# Helical contacts on a cyanovirin-N domain protein

The target is a cyanovirin-N domain-containing protein from Cordycipitaceae: MFSNILLALVALAPTTSLAQSSESKADTSSGFGIFSAQRLKQICGHGGCIIDLFVNGNHDYMPGARPFDAHCQLYGSDNDWVECVNLVPYMAPGGLFLKMSPYNQTSRSFEFWFSHEYKEDEKTVNATARMEVEQPSWNISKCREMTVMSKEYI

The starting design is a 67-residue minibinder: MSFMEDLLEVAYNIYKNMYANSSPPEAPPKRRKLRKFLKGFLSPEEYEELRRRMKEEYGPEAARIFA

The site is mostly strand. On the target, I43, I50 and Y75 offer nonpolar surface, K41, D52, H71 and Q73 offer charged or polar groups, and a glycine-rich loop runs from G45 to G48. The binder's first helix reaches from target I43 to target V85, while its second covers target I50, Y75 and part of that loop.

All structures and binding outcomes here are computed, and none is measured. Each design adds substitutions to the running best, which is initially the starting design.

## The first helix and target K41

With F3L, D6P and E9L, predicted binding goes down. Binder D6 and E9, in the first helix, both form salt bridges with target K41, and the substitutions remove them. L9 still lies against that lysine, P6 meets target W138, and L3 keeps the contact with target I43. The lost charge pairing may be the cost, as may a proline that disturbs the helix.

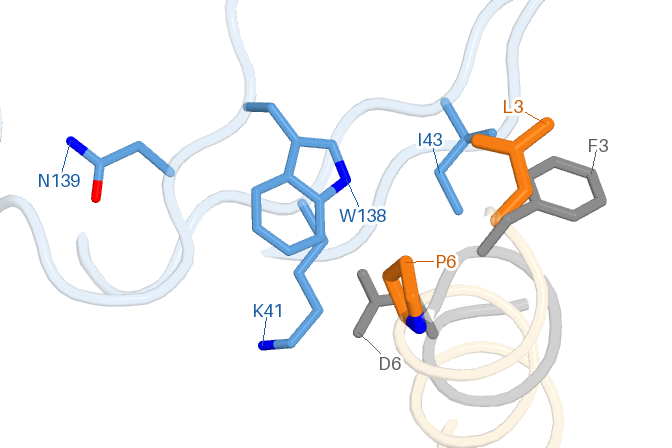
D6P and F3L near target K41, I43 and W138, with old side chains in gray, new ones in orange and target residues in blue. Only one of the repeated predictions is pictured each time, with dashes for its possible hydrogen bonds; the text counts only contacts that most of the models share.

Carrying N17D and K33Y, the modelled complex appears far less stable than the running best. Binder N17 normally hydrogen-bonds to target Q73, and K33, in the second helix, rests against target Y75. The variant has no reliable placement on the target, so neither the added charge nor the added ring can be singled out.

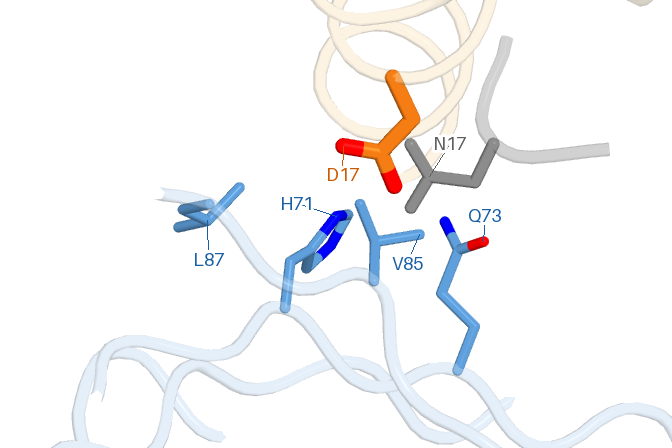
N17D beside target H71, Q73, V85 and L87.

With E9P and K33E, the binder is predicted to be impaired in binding. P9 only grazes target K41, and E33 has no lasting contact in place of the one with target Y75. Binder D6 also loses its salt bridge, and N13 its hydrogen bond to target D52. A mid-helix proline could plausibly unsettle these neighbours.

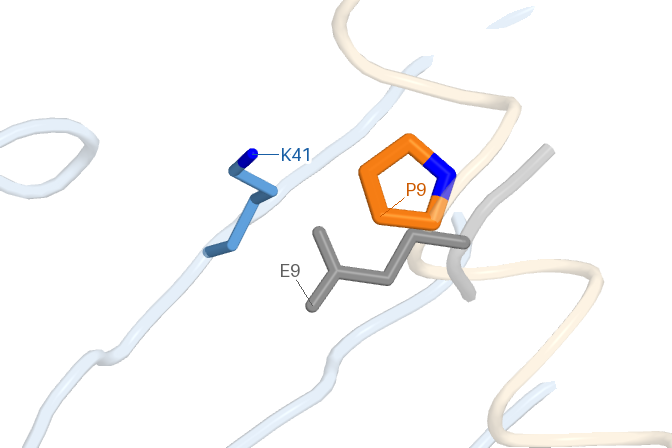
E9P beside target K41.

## The second helix and the polar patch

Against the running best, K33Y and F41Y are predicted to leave a much poorer binder, with no dependable docking. Binder F41 ordinarily sits against target I43, C44, G45 and I50. A tyrosine hydroxyl might lack a partner there, although K33Y also belongs to the earlier design that fails to dock.

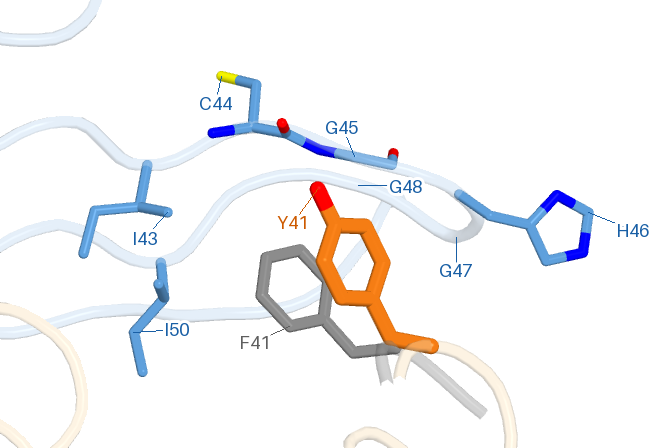
F41Y, with the variant overlaid on the earlier pose, near target I43, I50 and the C44–G48 stretch.

Versus the running best, the E9Q, N17L and G40L variant is predicted to be much the weaker binder. Q9 lacks the charge for a salt bridge with target K41, L17 cannot make the side-chain hydrogen bond to target Q73, and L40 adds bulk where glycine just brushes target H46. Without a credible complex, these remain possible causes.

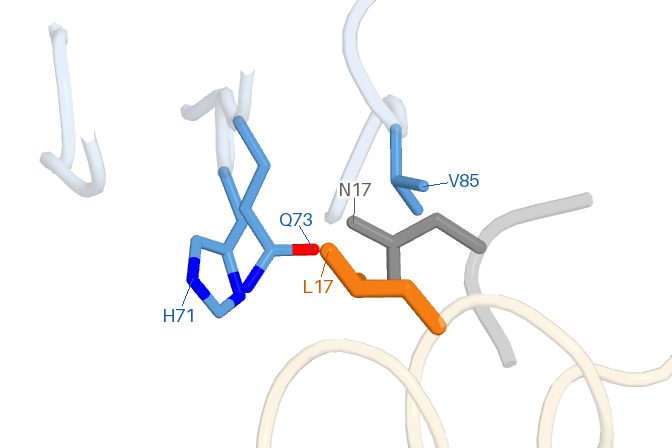
N17L beside target H71, Q73 and V85.

## From target W138 to target V85

With D6L and P28E, predicted binding goes up. Binder position 6 trades its salt bridge for leucine contacts with target K41, I43, W138 and I140, while E9 still pairs with the lysine. Binder F3 also reaches target W138. Position 28 has no persistent contact before or after, so covering this nonpolar patch is the likelier explanation, though an effect of E28 on the second helix remains possible. Both substitutions enter the running best.

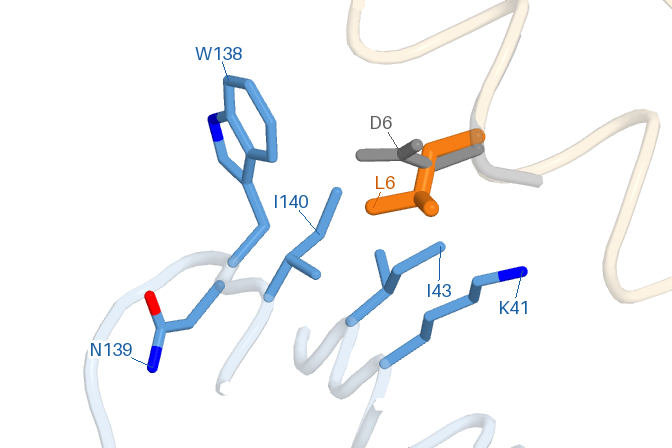
D6L among target K41, I43, W138 and I140.

Carrying N13Q, F37L and L38F, the modelled complex appears far less stable than the running best. The longer Q13 loses the hydrogen bond to target D52. In the second helix, L37 still meets target I50, Y75 and G76 but without a flat ring, and F38 leans further onto I50. Binder V10 loses target I50 and D52, suggesting that the added bulk may shift the helices.

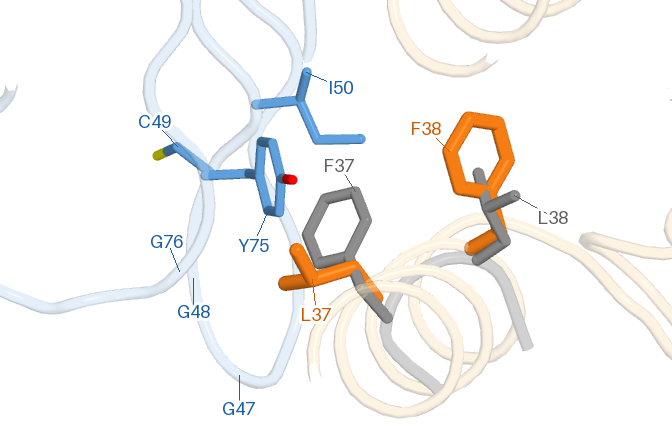
F37L and L38F near target I50, Y75 and G76, with the old binder overlaid on the new pose.

With E9W and F41N, the binder is predicted to be severely impaired and finds no settled position. W9 cannot form the salt bridge with target K41, and the small, polar N41 replaces a ring that covers target I43 and I50. Either loss could matter.

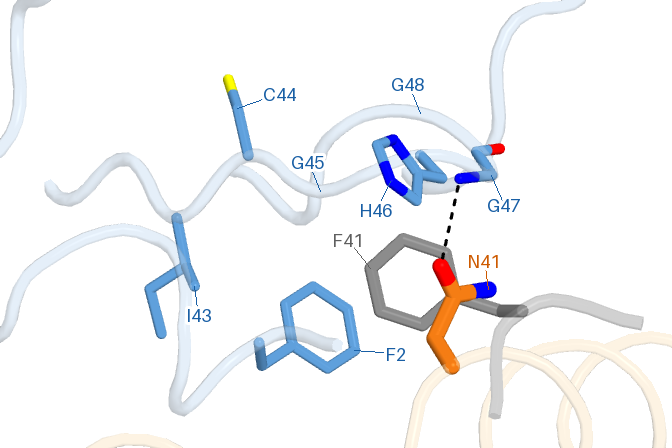
F41N near target I43 and the C44–G48 stretch.

Against the running best, N21Y and L34F are predicted to leave a better binder. At the end of the first helix, Y21 exchanges hydrogen bonds to the backbone of target E83 and C84 for contact with target V85. F34 stays against target Y75, though the backbone hydrogen bond there disappears, as does the bond from binder N13 to target D52. Broader nonpolar contact from one or both rings may outweigh these losses. Both substitutions are carried forward.

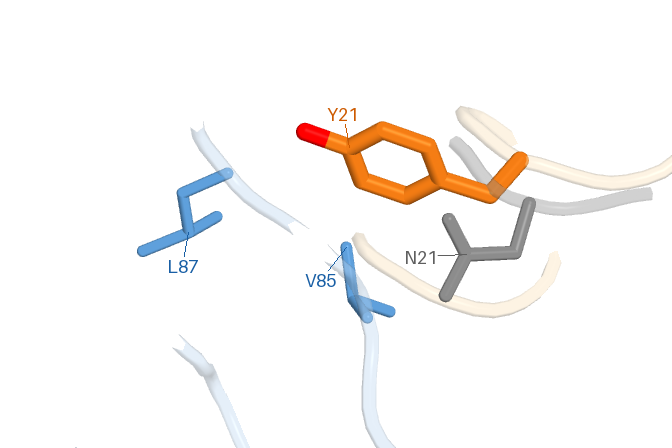
N21Y near target V85 and L87, with the old binder overlaid on the new pose.

## Side-chain fit along the strands

Versus the running best, the M1I, L6Y and N17M variant is predicted to be much the weaker binder. The binder's first residue remains marginal to the interface. Y6 keeps the leucine's partners and adds a hydrogen bond to the backbone of target Q42. M17 lies against target H71 and Q73 but loses the hydrogen bonds to both, a plausible cost, although crowding by Y6 could contribute.

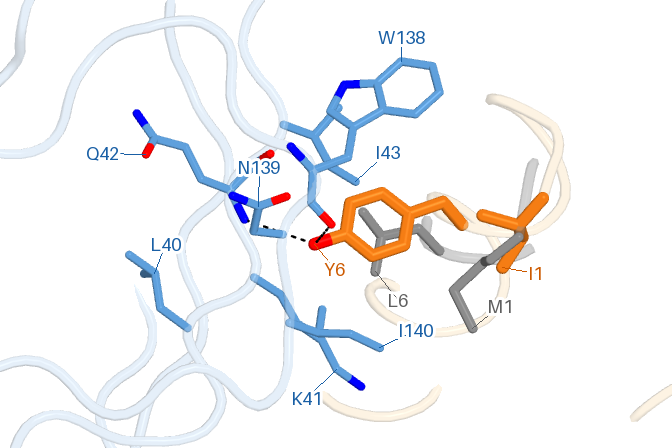
L6Y and M1I near target K41, Q42, I43, W138 and I140.

With S2H, L6K and F41G, predicted binding falls sharply, and no trustworthy complex emerges. Binder position 2 has only a glancing contact with target W138 to begin with. K6 brings positive charge toward target K41, and G41 removes the ring covering target I43 and I50, so two nonpolar contacts are compromised together.

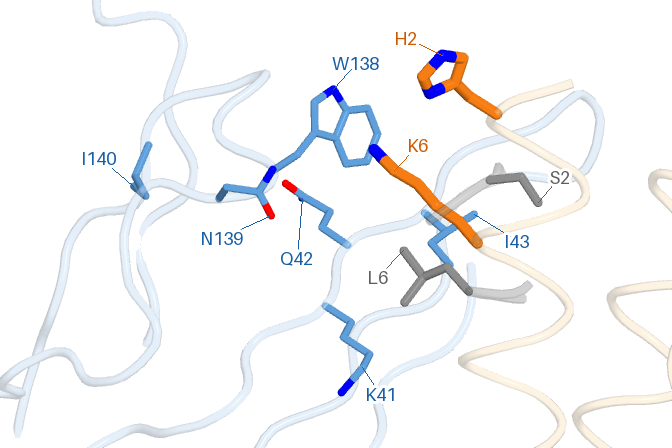
L6K and S2H near target K41, I43, W138 and I140.

Carrying N17D and F34L, the modelled complex appears far less stable than the running best. D17 still hydrogen-bonds to target H71 and Q73 but leaves target V85, and L34 still touches target Y75. Contact with target I50 shifts from binder F41 to the first helix. Since L34 is tolerated in earlier designs, the cost of partly burying a charge at 17 is a reasonable suspect, though losing the ring may add to it.

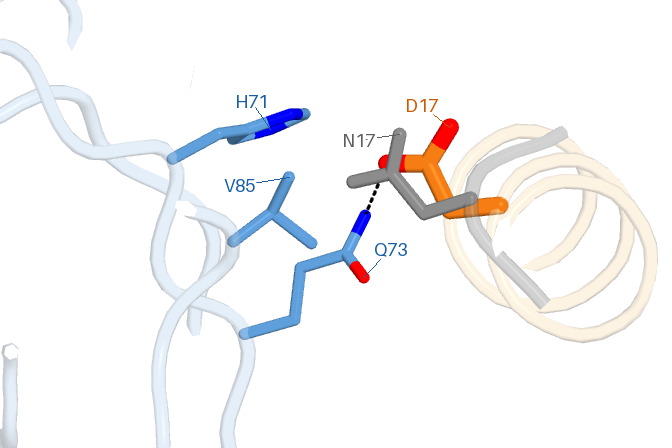
N17D beside target H71, Q73 and V85.

With N13A and F34Y, the binder is predicted to be essentially unchanged in binding. A13 keeps the backbone hydrogen bond to target Q73, and Y34 keeps a ring against target Y75, although binder I14 loses that contact. The asparagine side chain at 13 seems dispensable in this setting. The running best retains N13 and F34.

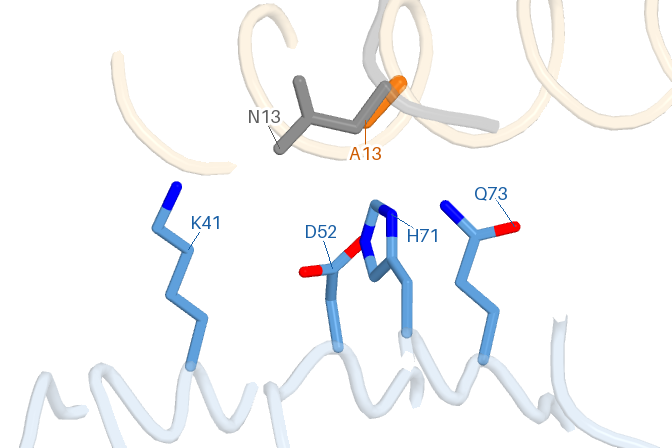
N13A near target K41, D52, H71 and Q73.

## The surface around target I43 and I50

Against the running best, I14Y, F37N and F41Y are predicted to leave a much poorer binder, whose placement is uncertain. Y14 enlarges a side chain lying against target Q73 and Y75. N37 and Y41 introduce polar groups where two phenylalanines cover target I50, which may make this surface harder to bury.

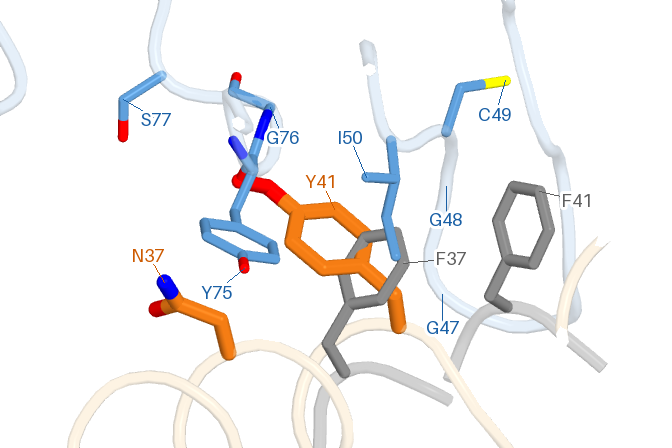
F41Y and F37N near target G47–I50, Y75 and G76.

Versus the running best, the E9A, K30M and F41R variant is predicted to bind far more weakly, with no convincing docked arrangement. Binder K30 is only peripheral to target Y75. A9 gives up the salt bridge with target K41, and R41 puts a charge where phenylalanine meets target I43 and I50. These two seem the likelier causes.

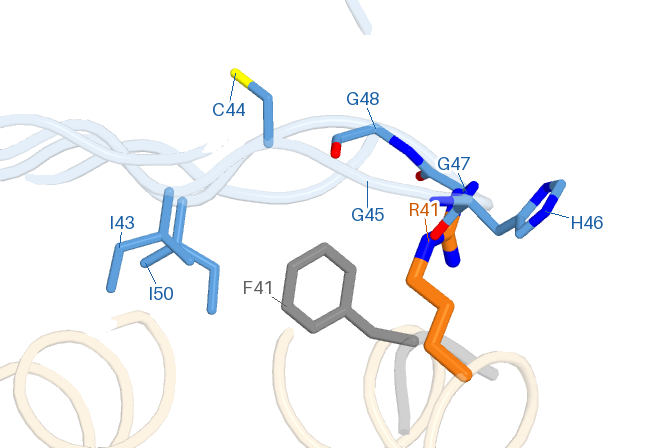
F41R, with the variant overlaid on the earlier pose, near target I43, I50 and the C44–G48 stretch.

With F3Y, L6F and E9Y, predicted binding goes down. Y3 keeps target I43 and W138, but F6 loses target I140. Y9 abandons the salt bridge to lie against target D52 and hydrogen-bond to target H71. Binder V10 also loses target K41 and I43, so the rings may displace this part of the helix.

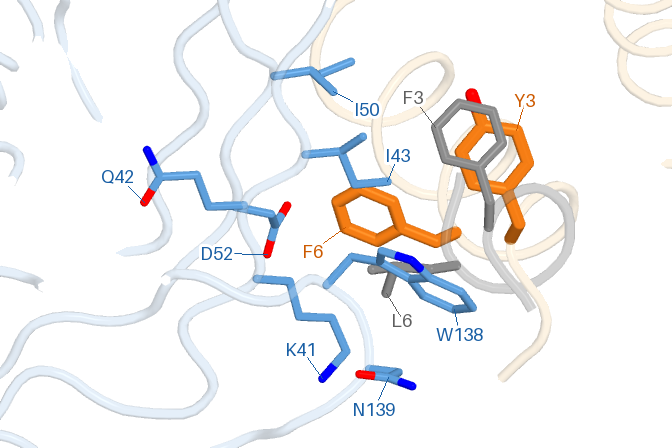
L6F and F3Y near target K41, I43 and W138.

Carrying F3M, V10I and Y58F, the modelled complex appears more stable than the running best. M3 keeps target I43 and W138, while the slightly larger I10 adds target I50 to the valine's partners. Binder L7 and F34 also reach I50, and N13 regains its hydrogen bond to target D52. Position 58, in the third helix, stays off the interface. A closer fit around target I50 may explain the gain, though no substitution is isolated. All three join the running best.

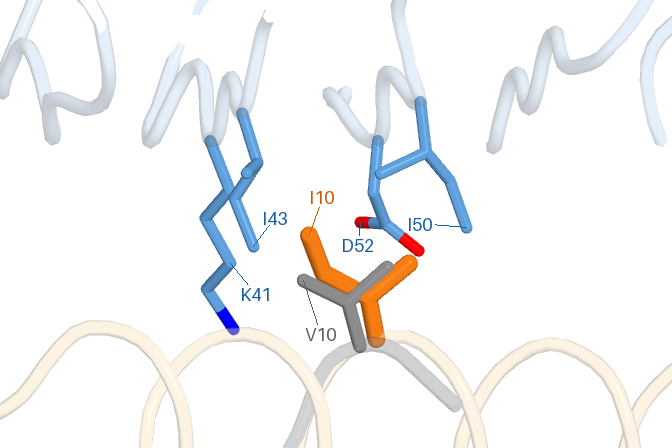
V10I among target K41, I43, I50 and D52.

## The aromatic contacts

With S2A and F37M, the binder is predicted to be strongly impaired. A2 loses only a faint contact with target W138. M37 keeps target I50 and G76 but leaves Y75 for G48 and C49, while binder L7 and I10 lose target I50 and I43, respectively. A flexible chain seems a poor replacement for the ring that spans target I50 and Y75.

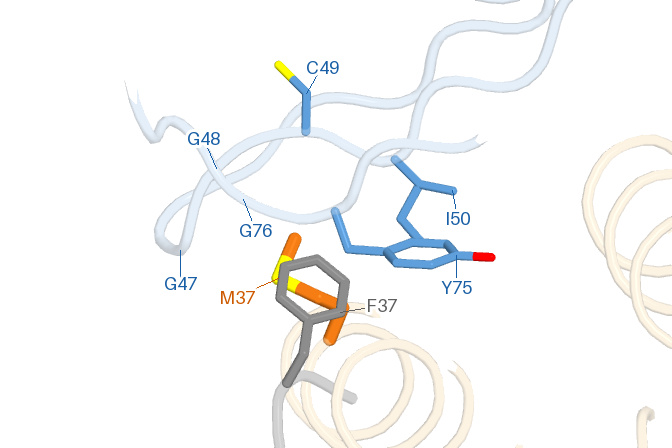
F37M near target G48, C49, I50, Y75 and G76.

Against the running best, Y21W and F34I are predicted to leave a much poorer binder. W21 extends beyond target V85 to H71 and L87, but I34 keeps only target Y75 and loses I50. Binder L7 also loses target I50, and E9 its salt bridge. The larger ring at 21 or the branched side chain at 34 may disturb the seating of the helices.

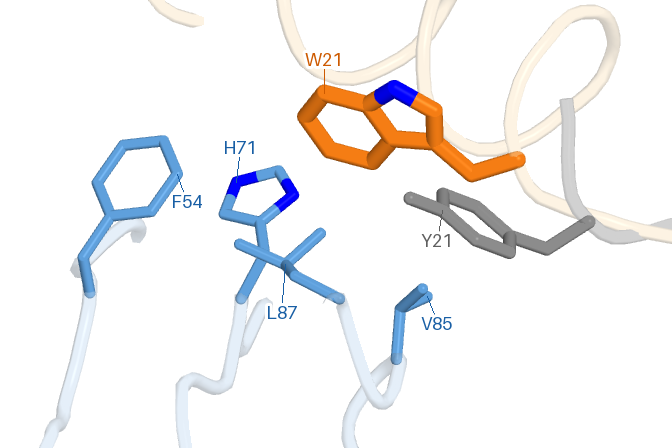
Y21W near target H71, V85 and L87, with the old binder overlaid on the new pose.

## What the site favors

The best design overall carries F3M, D6L, V10I, N21Y, P28E, L34F and Y58F. It is predicted to bind far better than the start, with a confidently modelled interface: MSMMELLLEIAYNIYKNMYAYSSPPEAEPKRRKFRKFLKGFLSPEEYEELRRRMKEEFGPEAARIFA

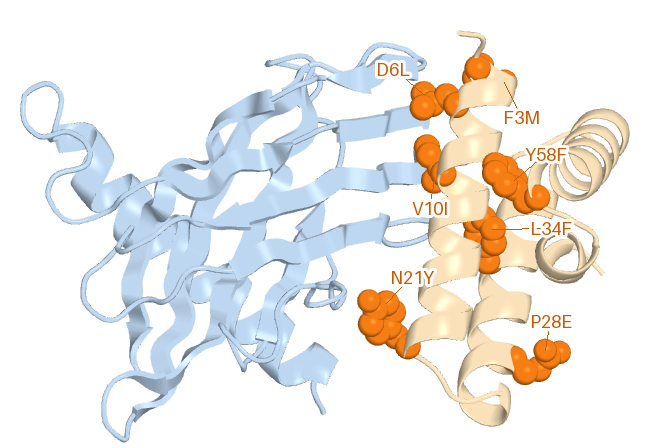
The whole final complex, with the target pale blue, the binder pale orange and side chains that differ from the start as orange spheres.

Because substitutions always come in groups, individual preferences are inferences. Along the first helix, the predictions favor moderately sized nonpolar side chains: M3 and L6 at target I43 and W138, L7 and I10 across target I43 and I50, and I14 between target I50 and Y75. Leucine at 6 fares better than the rings, charges or proline tried there.

The predictions also favor rings at the binder's other nonpolar contacts: Y21 at target V85, phenylalanine or tyrosine at 34 against target Y75, F37 across target I50 and Y75, and F41 over target I43 and I50. Every design that replaces F41, even with tyrosine, loses a reliable placement.

Among polar contacts, the predictions favor binder E9 paired with target K41 and a neutral N17 hydrogen-bonding to target H71 and Q73, while position 13 can accept alanine. They disfavor proline within the first helix, charged or nonpolar replacements at 17, and non-aromatic side chains at 37. Extra contacts alone are a poor guide, since designs can gain them and still be predicted to bind worse.